# Reshaping a minibinder for adenine phosphoribosyltransferase

The starting design is an 87-residue minibinder that lays one strand alongside a strand of its target, adenine phosphoribosyltransferase from Kazachstania. Its first helix and other strands rest against nearby target loops and a hydrophobic helical patch.

Target sequence: MSIEANAIELKNALNKYPNFPKEGILFEDFLPIFTKPELFQKLIDCFKMHLQEKFGDKKIDFVVGLESRGFLFGPTLALALDAGFVPIRKIGKLPGECVKATYEKEYGVDEFEMQKNAIPKNANVVIVDDIIATGGSAEAAGNLIQQVGANILEFDFVMELDFLHGRDKLQAPTFTLLKDQTEALKN

Starting binder: GNYEEIKVKNSNEKELYRKFVKEFLKLLKKYKLSEDDLIPLVTPIPNLKGIQAKGYVIFFLIEKNSITLYFVPDELVDEFLKEKKSQ

Binder Val42 forms a backbone hydrogen bond with target Leu26, while binder Phe20, Phe24 and Phe60 cover the patch at target Phe163 and Leu164. Every structure and binding effect here is computed, not measured.

Each candidate makes swaps in the template, the best binder so far. Target residues are labelled as such; all others are the binder's.

## Candidate 1

Glu13 grazes target His165, Lys49 touches target Phe163, and Ile51 meets target Leu161 and Phe163. Does Glu13→Ser/Lys49→Val/Ile51→Leu weaken or strengthen binding?

Prediction: It weakens binding, so the template stays. Leu51 keeps its partners and Val49 adds target Leu185, but Ser13 makes no lasting contact and Val21 leaves target Thr134. These small shifts do not clearly explain the loss.

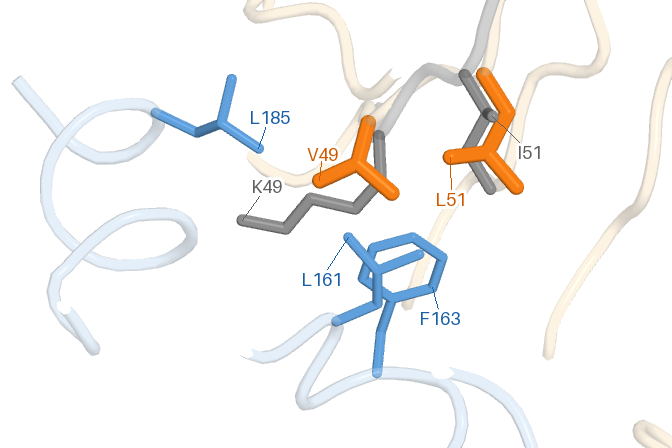
Ile51→Leu/Lys49→Val beside target Leu161, Phe163 and Leu185, with old side chains gray, new ones orange and target residues blue. Only one of the repeated predictions is pictured each time, with dashes for its possible hydrogen bonds; the description keeps to bonds found in a majority of the models.

## Candidate 2

In the first helix, Lys26 has no regular partner and Lys29 rests on target Tyr107. Would the Lys26→His/Lys29→Met variant bind more weakly than the template, or more strongly?

Prediction: Probably neither, and the template is unchanged. Met29 keeps target Tyr107 and adds target Glu106, while His26 stays free. Methionine may simply stand in for lysine's hydrocarbon stem.

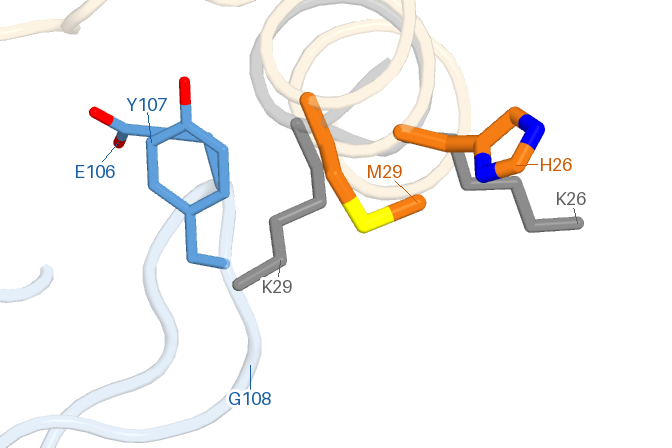
Lys29→Met/Lys26→His near target Glu106, Tyr107 and Gly108.

## Candidate 3

Tyr17 touches target His165, Phe24 lies against target Thr134 and Leu164, and loop residue Pro44 meets target Gly24. Is it true that Tyr17→Arg/Phe24→Tyr/Pro44→Asp would impair recognition?

Prediction: Not true; recognition would improve, and this becomes the template. Arg17 adds a salt bridge to target Asp168, and Tyr24 keeps both partners. New backbone hydrogen bonds join Asp44 to target Gly24 and Pro40 to target Glu28. Replacing Pro44 frees a backbone NH, which may extend the strand pairing, though no swap is tested alone.

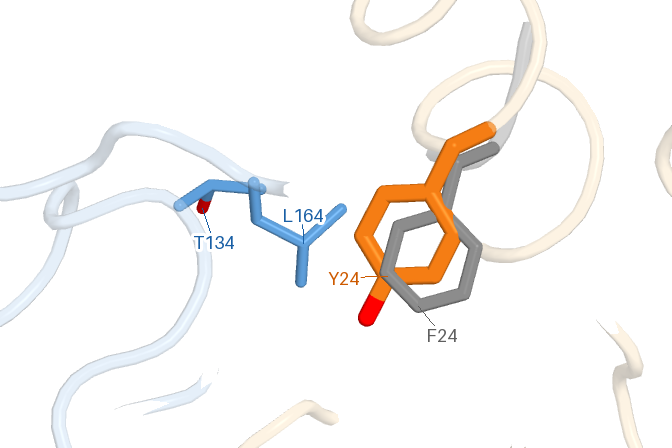
Phe24→Tyr beside target Thr134 and Leu164.

## Candidate 4

On the pairing strand, Ile39 touches target Phe27, and Pro40 contacts target Ile131 and Leu161 besides making its backbone bond. Does Ile39→Phe/Pro40→Ala weaken or strengthen binding?

Prediction: It weakens binding, and the pair is dropped. Phe39 adds target Asp29; Ala40 keeps only the backbone bond. Either the lost packing or a bulky ring beside an acidic group could be responsible.

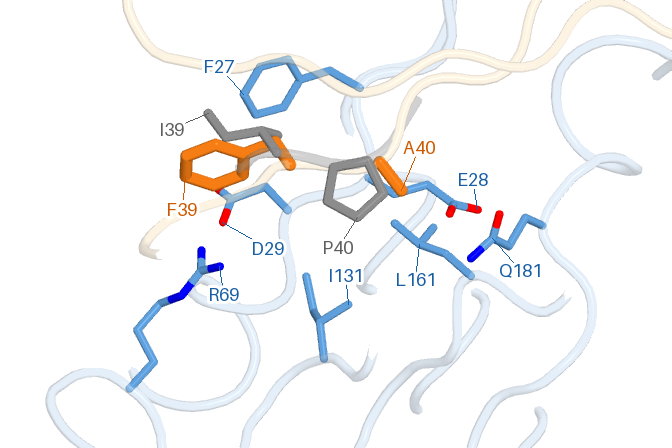
Pro40→Ala/Ile39→Phe among target Phe27, Glu28, Asp29, Ile131 and Leu161.

## Candidate 5

Arg17 engages target His165 and Asp168, Phe20 covers target Phe163 and Leu164, and loop residue Ile45 has no steady partner. Would Arg17→Phe/Phe20→Ala/Ile45→Pro make binding weaker or stronger?

Prediction: Weaker, most likely; the template stands. Phe17 loses the salt bridge, neither Ala20 nor Pro45 holds a contact, and Asp44 separates from target Gly24. Uncovering the hydrophobic patch and disturbing the loop are both plausible costs.

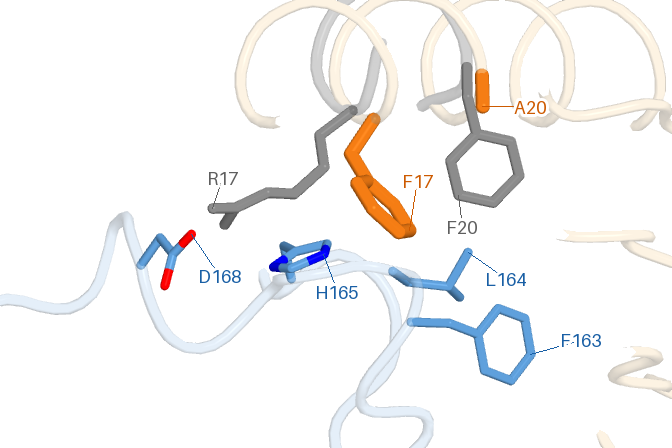
Arg17→Phe/Phe20→Ala with target Phe163, Leu164, His165 and Asp168.

## Candidate 6

Arg17 pairs with target Asp168, Lys29 touches target Tyr107, and Leu41 lies on target Ile25 and Phe27. Is it true that Arg17→Glu/Lys29→Arg/Leu41→Ile would impair recognition?

Prediction: Not true; recognition holds steady, and the template is retained. Glu17 hydrogen-bonds to target His165 but sits near the like charge of target Asp168. Arg29 adds target Glu106, and Ile41 loses target Phe27. Gains may offset losses, and the salt bridge appears dispensable.

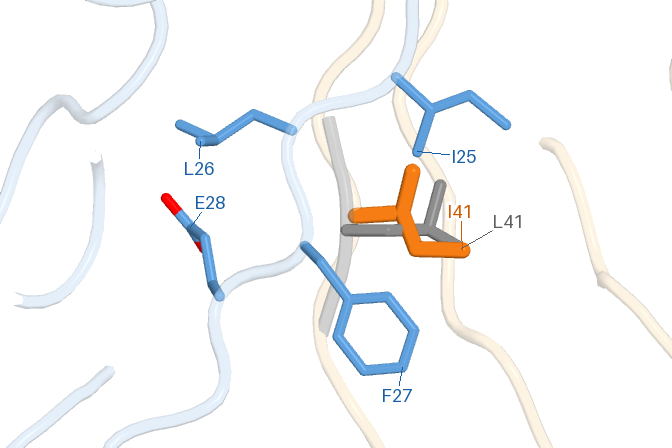
Leu41→Ile along target Ile25, Leu26, Phe27 and Glu28.

## Candidate 7

Val42 sits against target Leu26, Thr182 and Leu185, while Asp74 in the second helix brushes target Lys22. Does Val42→Arg/Asp74→Gln weaken or strengthen binding?

Prediction: It strengthens binding, and both swaps enter the template. Arg42 keeps the strand bond, forms a salt bridge with target Glu28 and hydrogen-bonds to the backbone of target Glu183. Thr43 and Lys49 gain bonds to the target backbone at Leu185 and Thr182, respectively. Gln74 only skims target Phe20, so securing the target's C-terminal tail seems the likelier explanation.

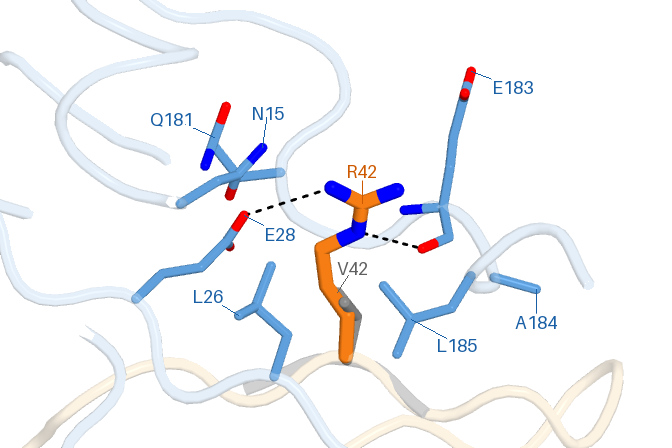
Val42→Arg amid target Leu26, Glu28, Gln181, Glu183 and Leu185.

## Candidate 8

Arg42 links target Glu28 to the tail, Phe60 covers target Phe163 and Leu164, and Asp78 touches target Lys22. Would the Arg42→Lys/Phe60→Tyr/Asp78→Trp variant bind more weakly or more strongly?

Prediction: Much more weakly, most likely, so it is set aside. Lys42 keeps the salt bridge but loses the bond to target Glu183. Trp78 adds target Glu23, while Tyr60 comes off the target. The patch may tolerate a hydroxyl poorly, and lysine may not reproduce arginine's spread of hydrogen bonds.

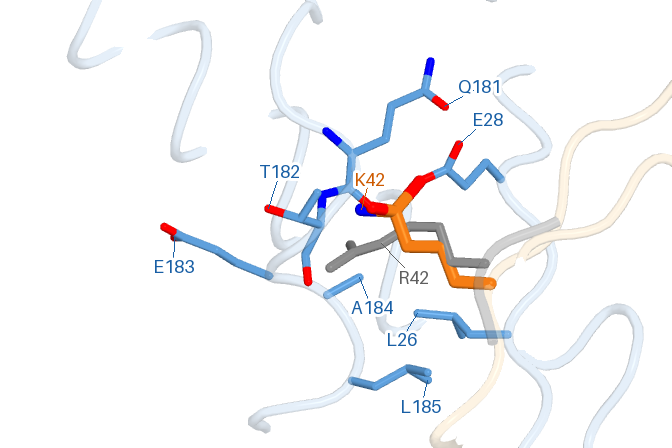
Arg42→Lys with target Leu26, Glu28, Glu183, Ala184 and Leu185.

## Candidate 9

Leu25 touches target Tyr107, Phe60 sits on the hydrophobic patch, and Asp78 meets target Lys22. Is it true that Leu25→Lys/Phe60→Gly/Asp78→Ser would impair recognition?

Prediction: True, and severely; the template stays. Lys25 shifts to target Thr134, near the positive target Lys169. Gly60 loses the patch, Ser78 hardly reaches its partner, and three hydrogen bonds to the tail disappear. Lost burial and charge repulsion may both contribute.

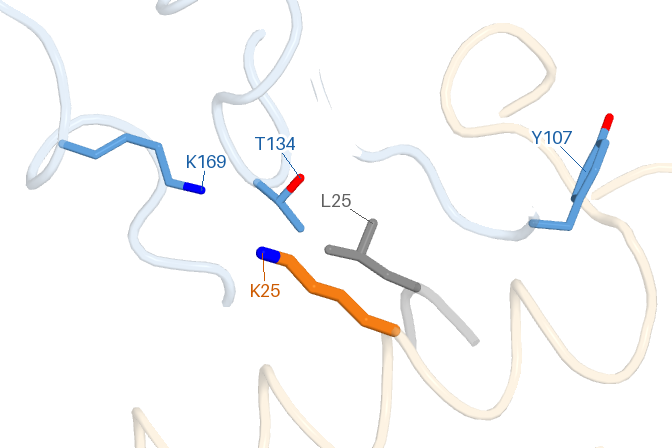
Leu25→Lys near target Tyr107, Thr134 and Lys169.

## Candidate 10

Pro40 rests on target Ile131, Met159 and Leu161, Leu41 touches target Phe27, and Lys84 in the second helix has no regular partner. Does Pro40→Ala/Leu41→Ile/Lys84→Ile weaken or strengthen binding?

Prediction: It strengthens binding, and all three swaps carry forward. Ala40 retains just its backbone bond, Ile41 spans target Ile25 and Phe27, and Ile84 stays free. Arg42 gains a bond to the backbone of target Ala184. Isoleucine's preference for strands may help, but both strand swaps appear in earlier candidates that bring no gain, so context seems to matter.

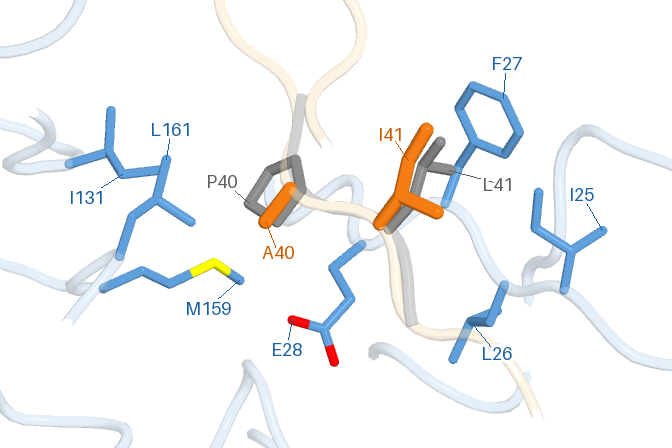
Pro40→Ala/Leu41→Ile beside target Ile25, Phe27, Glu28, Ile131, Met159 and Leu161.

## Candidate 11

Ile39 lies against target Phe27 and Glu28, while Glu83 makes no lasting contact. Would Ile39→Phe/Glu83→Lys make binding weaker or stronger?

Prediction: Weaker, most likely, and neither swap is kept. Phe39 trades target Glu28 for target Asp29 and Leu31, and Arg42 loses its bond to target Ala184. Lys83 remains free, so suspicion falls on the ring, which may shift the strand.

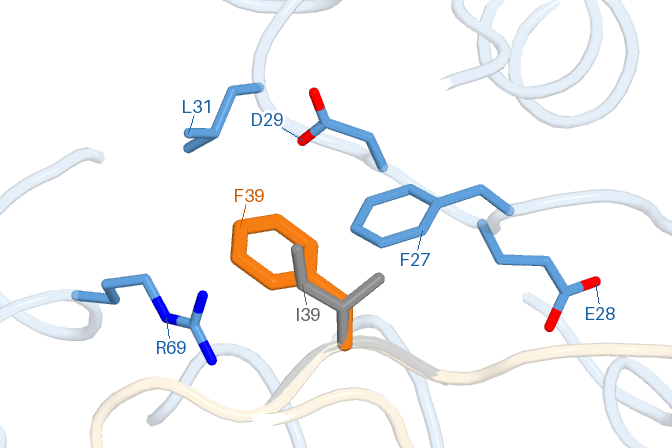
Ile39→Phe with target Phe27, Glu28, Asp29 and Leu31.

## Candidate 12

Phe20 touches target Leu164, and Lys26 meets target Tyr107. Lys49 lies across target Phe163 and bonds to the backbone of target Thr182. Is it true that Phe20→Ile/Lys26→Tyr/Lys49→Leu would impair recognition?

Prediction: True, by a wide margin; the template holds. Tyr26 and Leu49 preserve the packing, but leucine's side chain cannot donate the hydrogen bond, and Ile20 loses contact. Those two losses probably account for the drop.

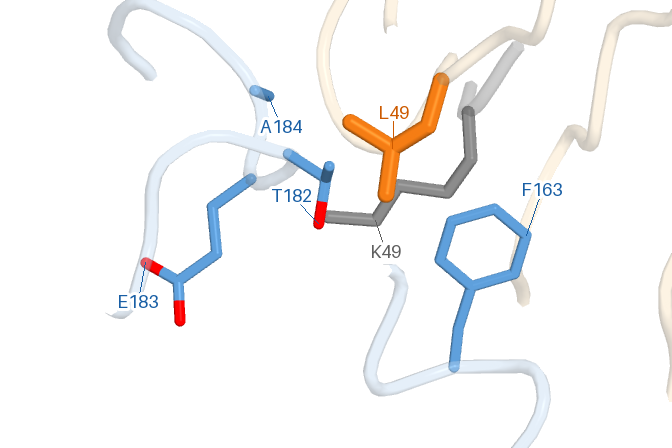
Lys49→Leu beside target Phe163 and Thr182.

## Candidate 13

Leu25 touches target Tyr107, loop residue Lys32 has no steady partner, and Ile39 meets target Phe27 and Glu28. Does Leu25→Tyr/Lys32→Gly/Ile39→Phe weaken or strengthen binding?

Prediction: It weakens binding and is not adopted. Tyr25 reaches target Tyr103 and Glu104 and hydrogen-bonds to target Thr134. Gly32 stays free, and Phe39 again meets target Leu31. Tyr24, Lys29 and Glu35 each lose packing, suggesting that the larger rings displace existing contacts.

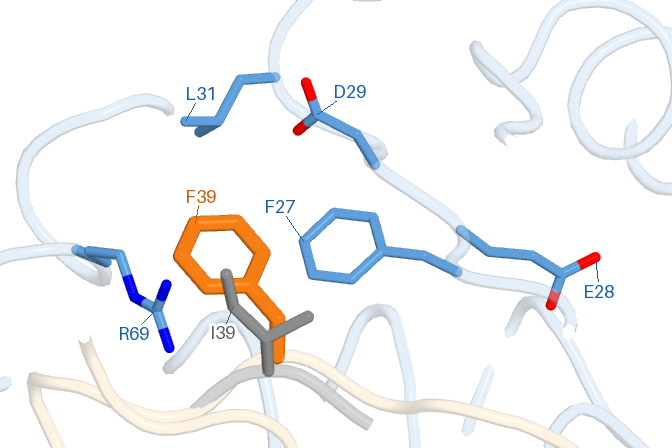
Ile39→Phe near target Phe27, Glu28 and Leu31.

## Candidate 14

Arg17 engages target His165 and Asp168, Arg42 holds target Glu28 and the tail, and Asp44 bonds to target Gly24. Would the Arg17→Tyr/Arg42→Ile/Asp44→Glu variant bind more weakly or more strongly?

Prediction: Far more weakly, most likely; the template remains. Glu44 preserves its contacts and Tyr17 bonds to the backbone of target Leu164, but both arginine salt bridges vanish. Positions 42, 43 and 49 also lose their hydrogen bonds to the tail, probably a major cost.

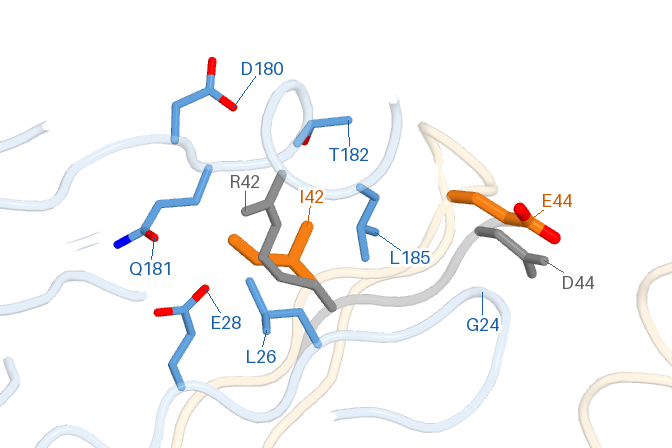
Arg42→Ile/Asp44→Glu among target Gly24, Leu26, Glu28, Gln181, Thr182 and Leu185.

## Candidate 15

Ile39 touches target Phe27 and Glu28, and Arg42 bonds to target Glu28, Glu183 and Ala184. Is it true that Ile39→Thr/Arg42→Leu would impair recognition?

Prediction: True, so the swaps are dropped. Thr39 touches only target Phe27. Leu42 keeps the strand bond and packing, yet the salt bridge and tail hydrogen bonds go. Hydrophobic contact apparently cannot replace that polar network, though the smaller Thr39 may share the blame.

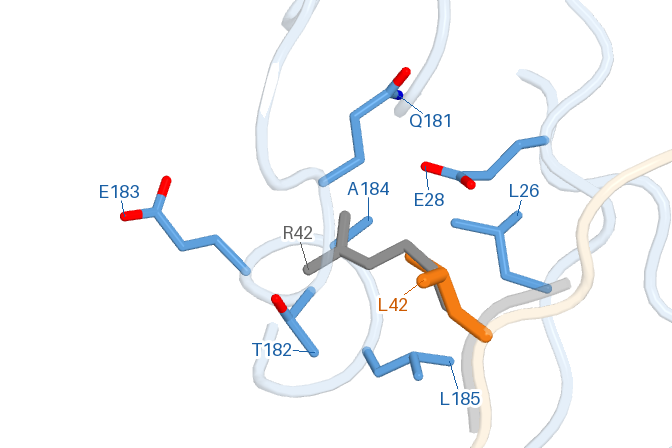
Arg42→Leu with target Leu26, Glu28, Gln181 and Leu185.

## Candidate 16

Phe20 touches target Leu164, the Leu38 backbone bonds to target Arg69, and Phe60 covers target Phe163 and Leu164. Does Phe20→Asn/Leu38→Val/Phe60→Tyr weaken or strengthen binding?

Prediction: It weakens binding greatly, leaving the template in place. Asn20 bonds to the backbone of target Phe163, Val38 exchanges its hydrogen bond for contact with target Ile131, and Tyr60 keeps only target Phe163. Poorer cover of target Leu164 is a likely cause.

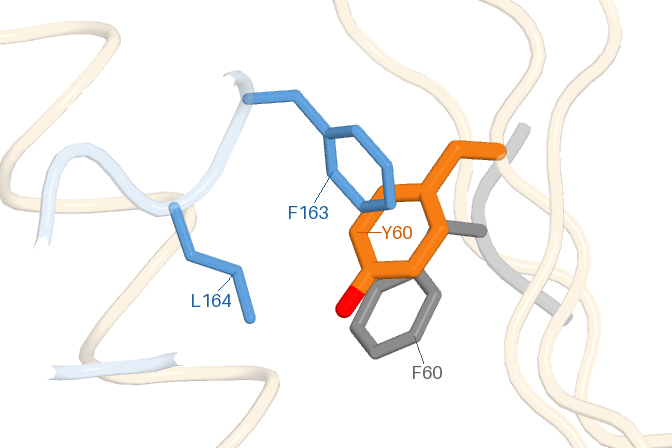
Phe60→Tyr beside target Phe163 and Leu164.

## The resulting design

Candidate 10 is the best overall and is predicted to bind far better than the start. It carries Tyr17→Arg/Phe24→Tyr/Pro40→Ala/Leu41→Ile/Val42→Arg/Pro44→Asp/Asp74→Gln/Lys84→Ile.

Final binder: GNYEEIKVKNSNEKELRRKFVKEYLKLLKKYKLSEDDLIAIRTDIPNLKGIQAKGYVIFFLIEKNSITLYFVPQELVDEFLKEIKSQ

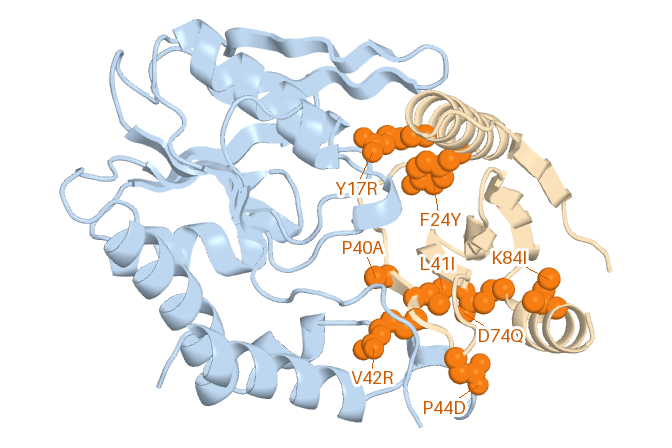
The final complex, with the target pale blue, the binder pale orange and side chains that differ from the start as orange spheres.

## What this target wants

Because the swaps come in groups, each positional preference is an inference. The predictions favor a binder whose backbone at 40, 42 and 44 pairs with target Glu28, Leu26 and Gly24, with isoleucines at 39 and 41 over target Phe27 and Ile25. They also favor long, positive hydrogen-bond donors facing the tail: Arg42, which reaches target Glu28 too, and Lys49. On the patch at target Phe163 and Leu164, they favor plain aromatic rings, Phe20 and Phe60. Positions 17 and 29 look more tolerant.

The changes to avoid, by these predictions, are smaller or more polar side chains at 20 and 60, phenylalanine at 39, and purely hydrophobic side chains at 42 and 49.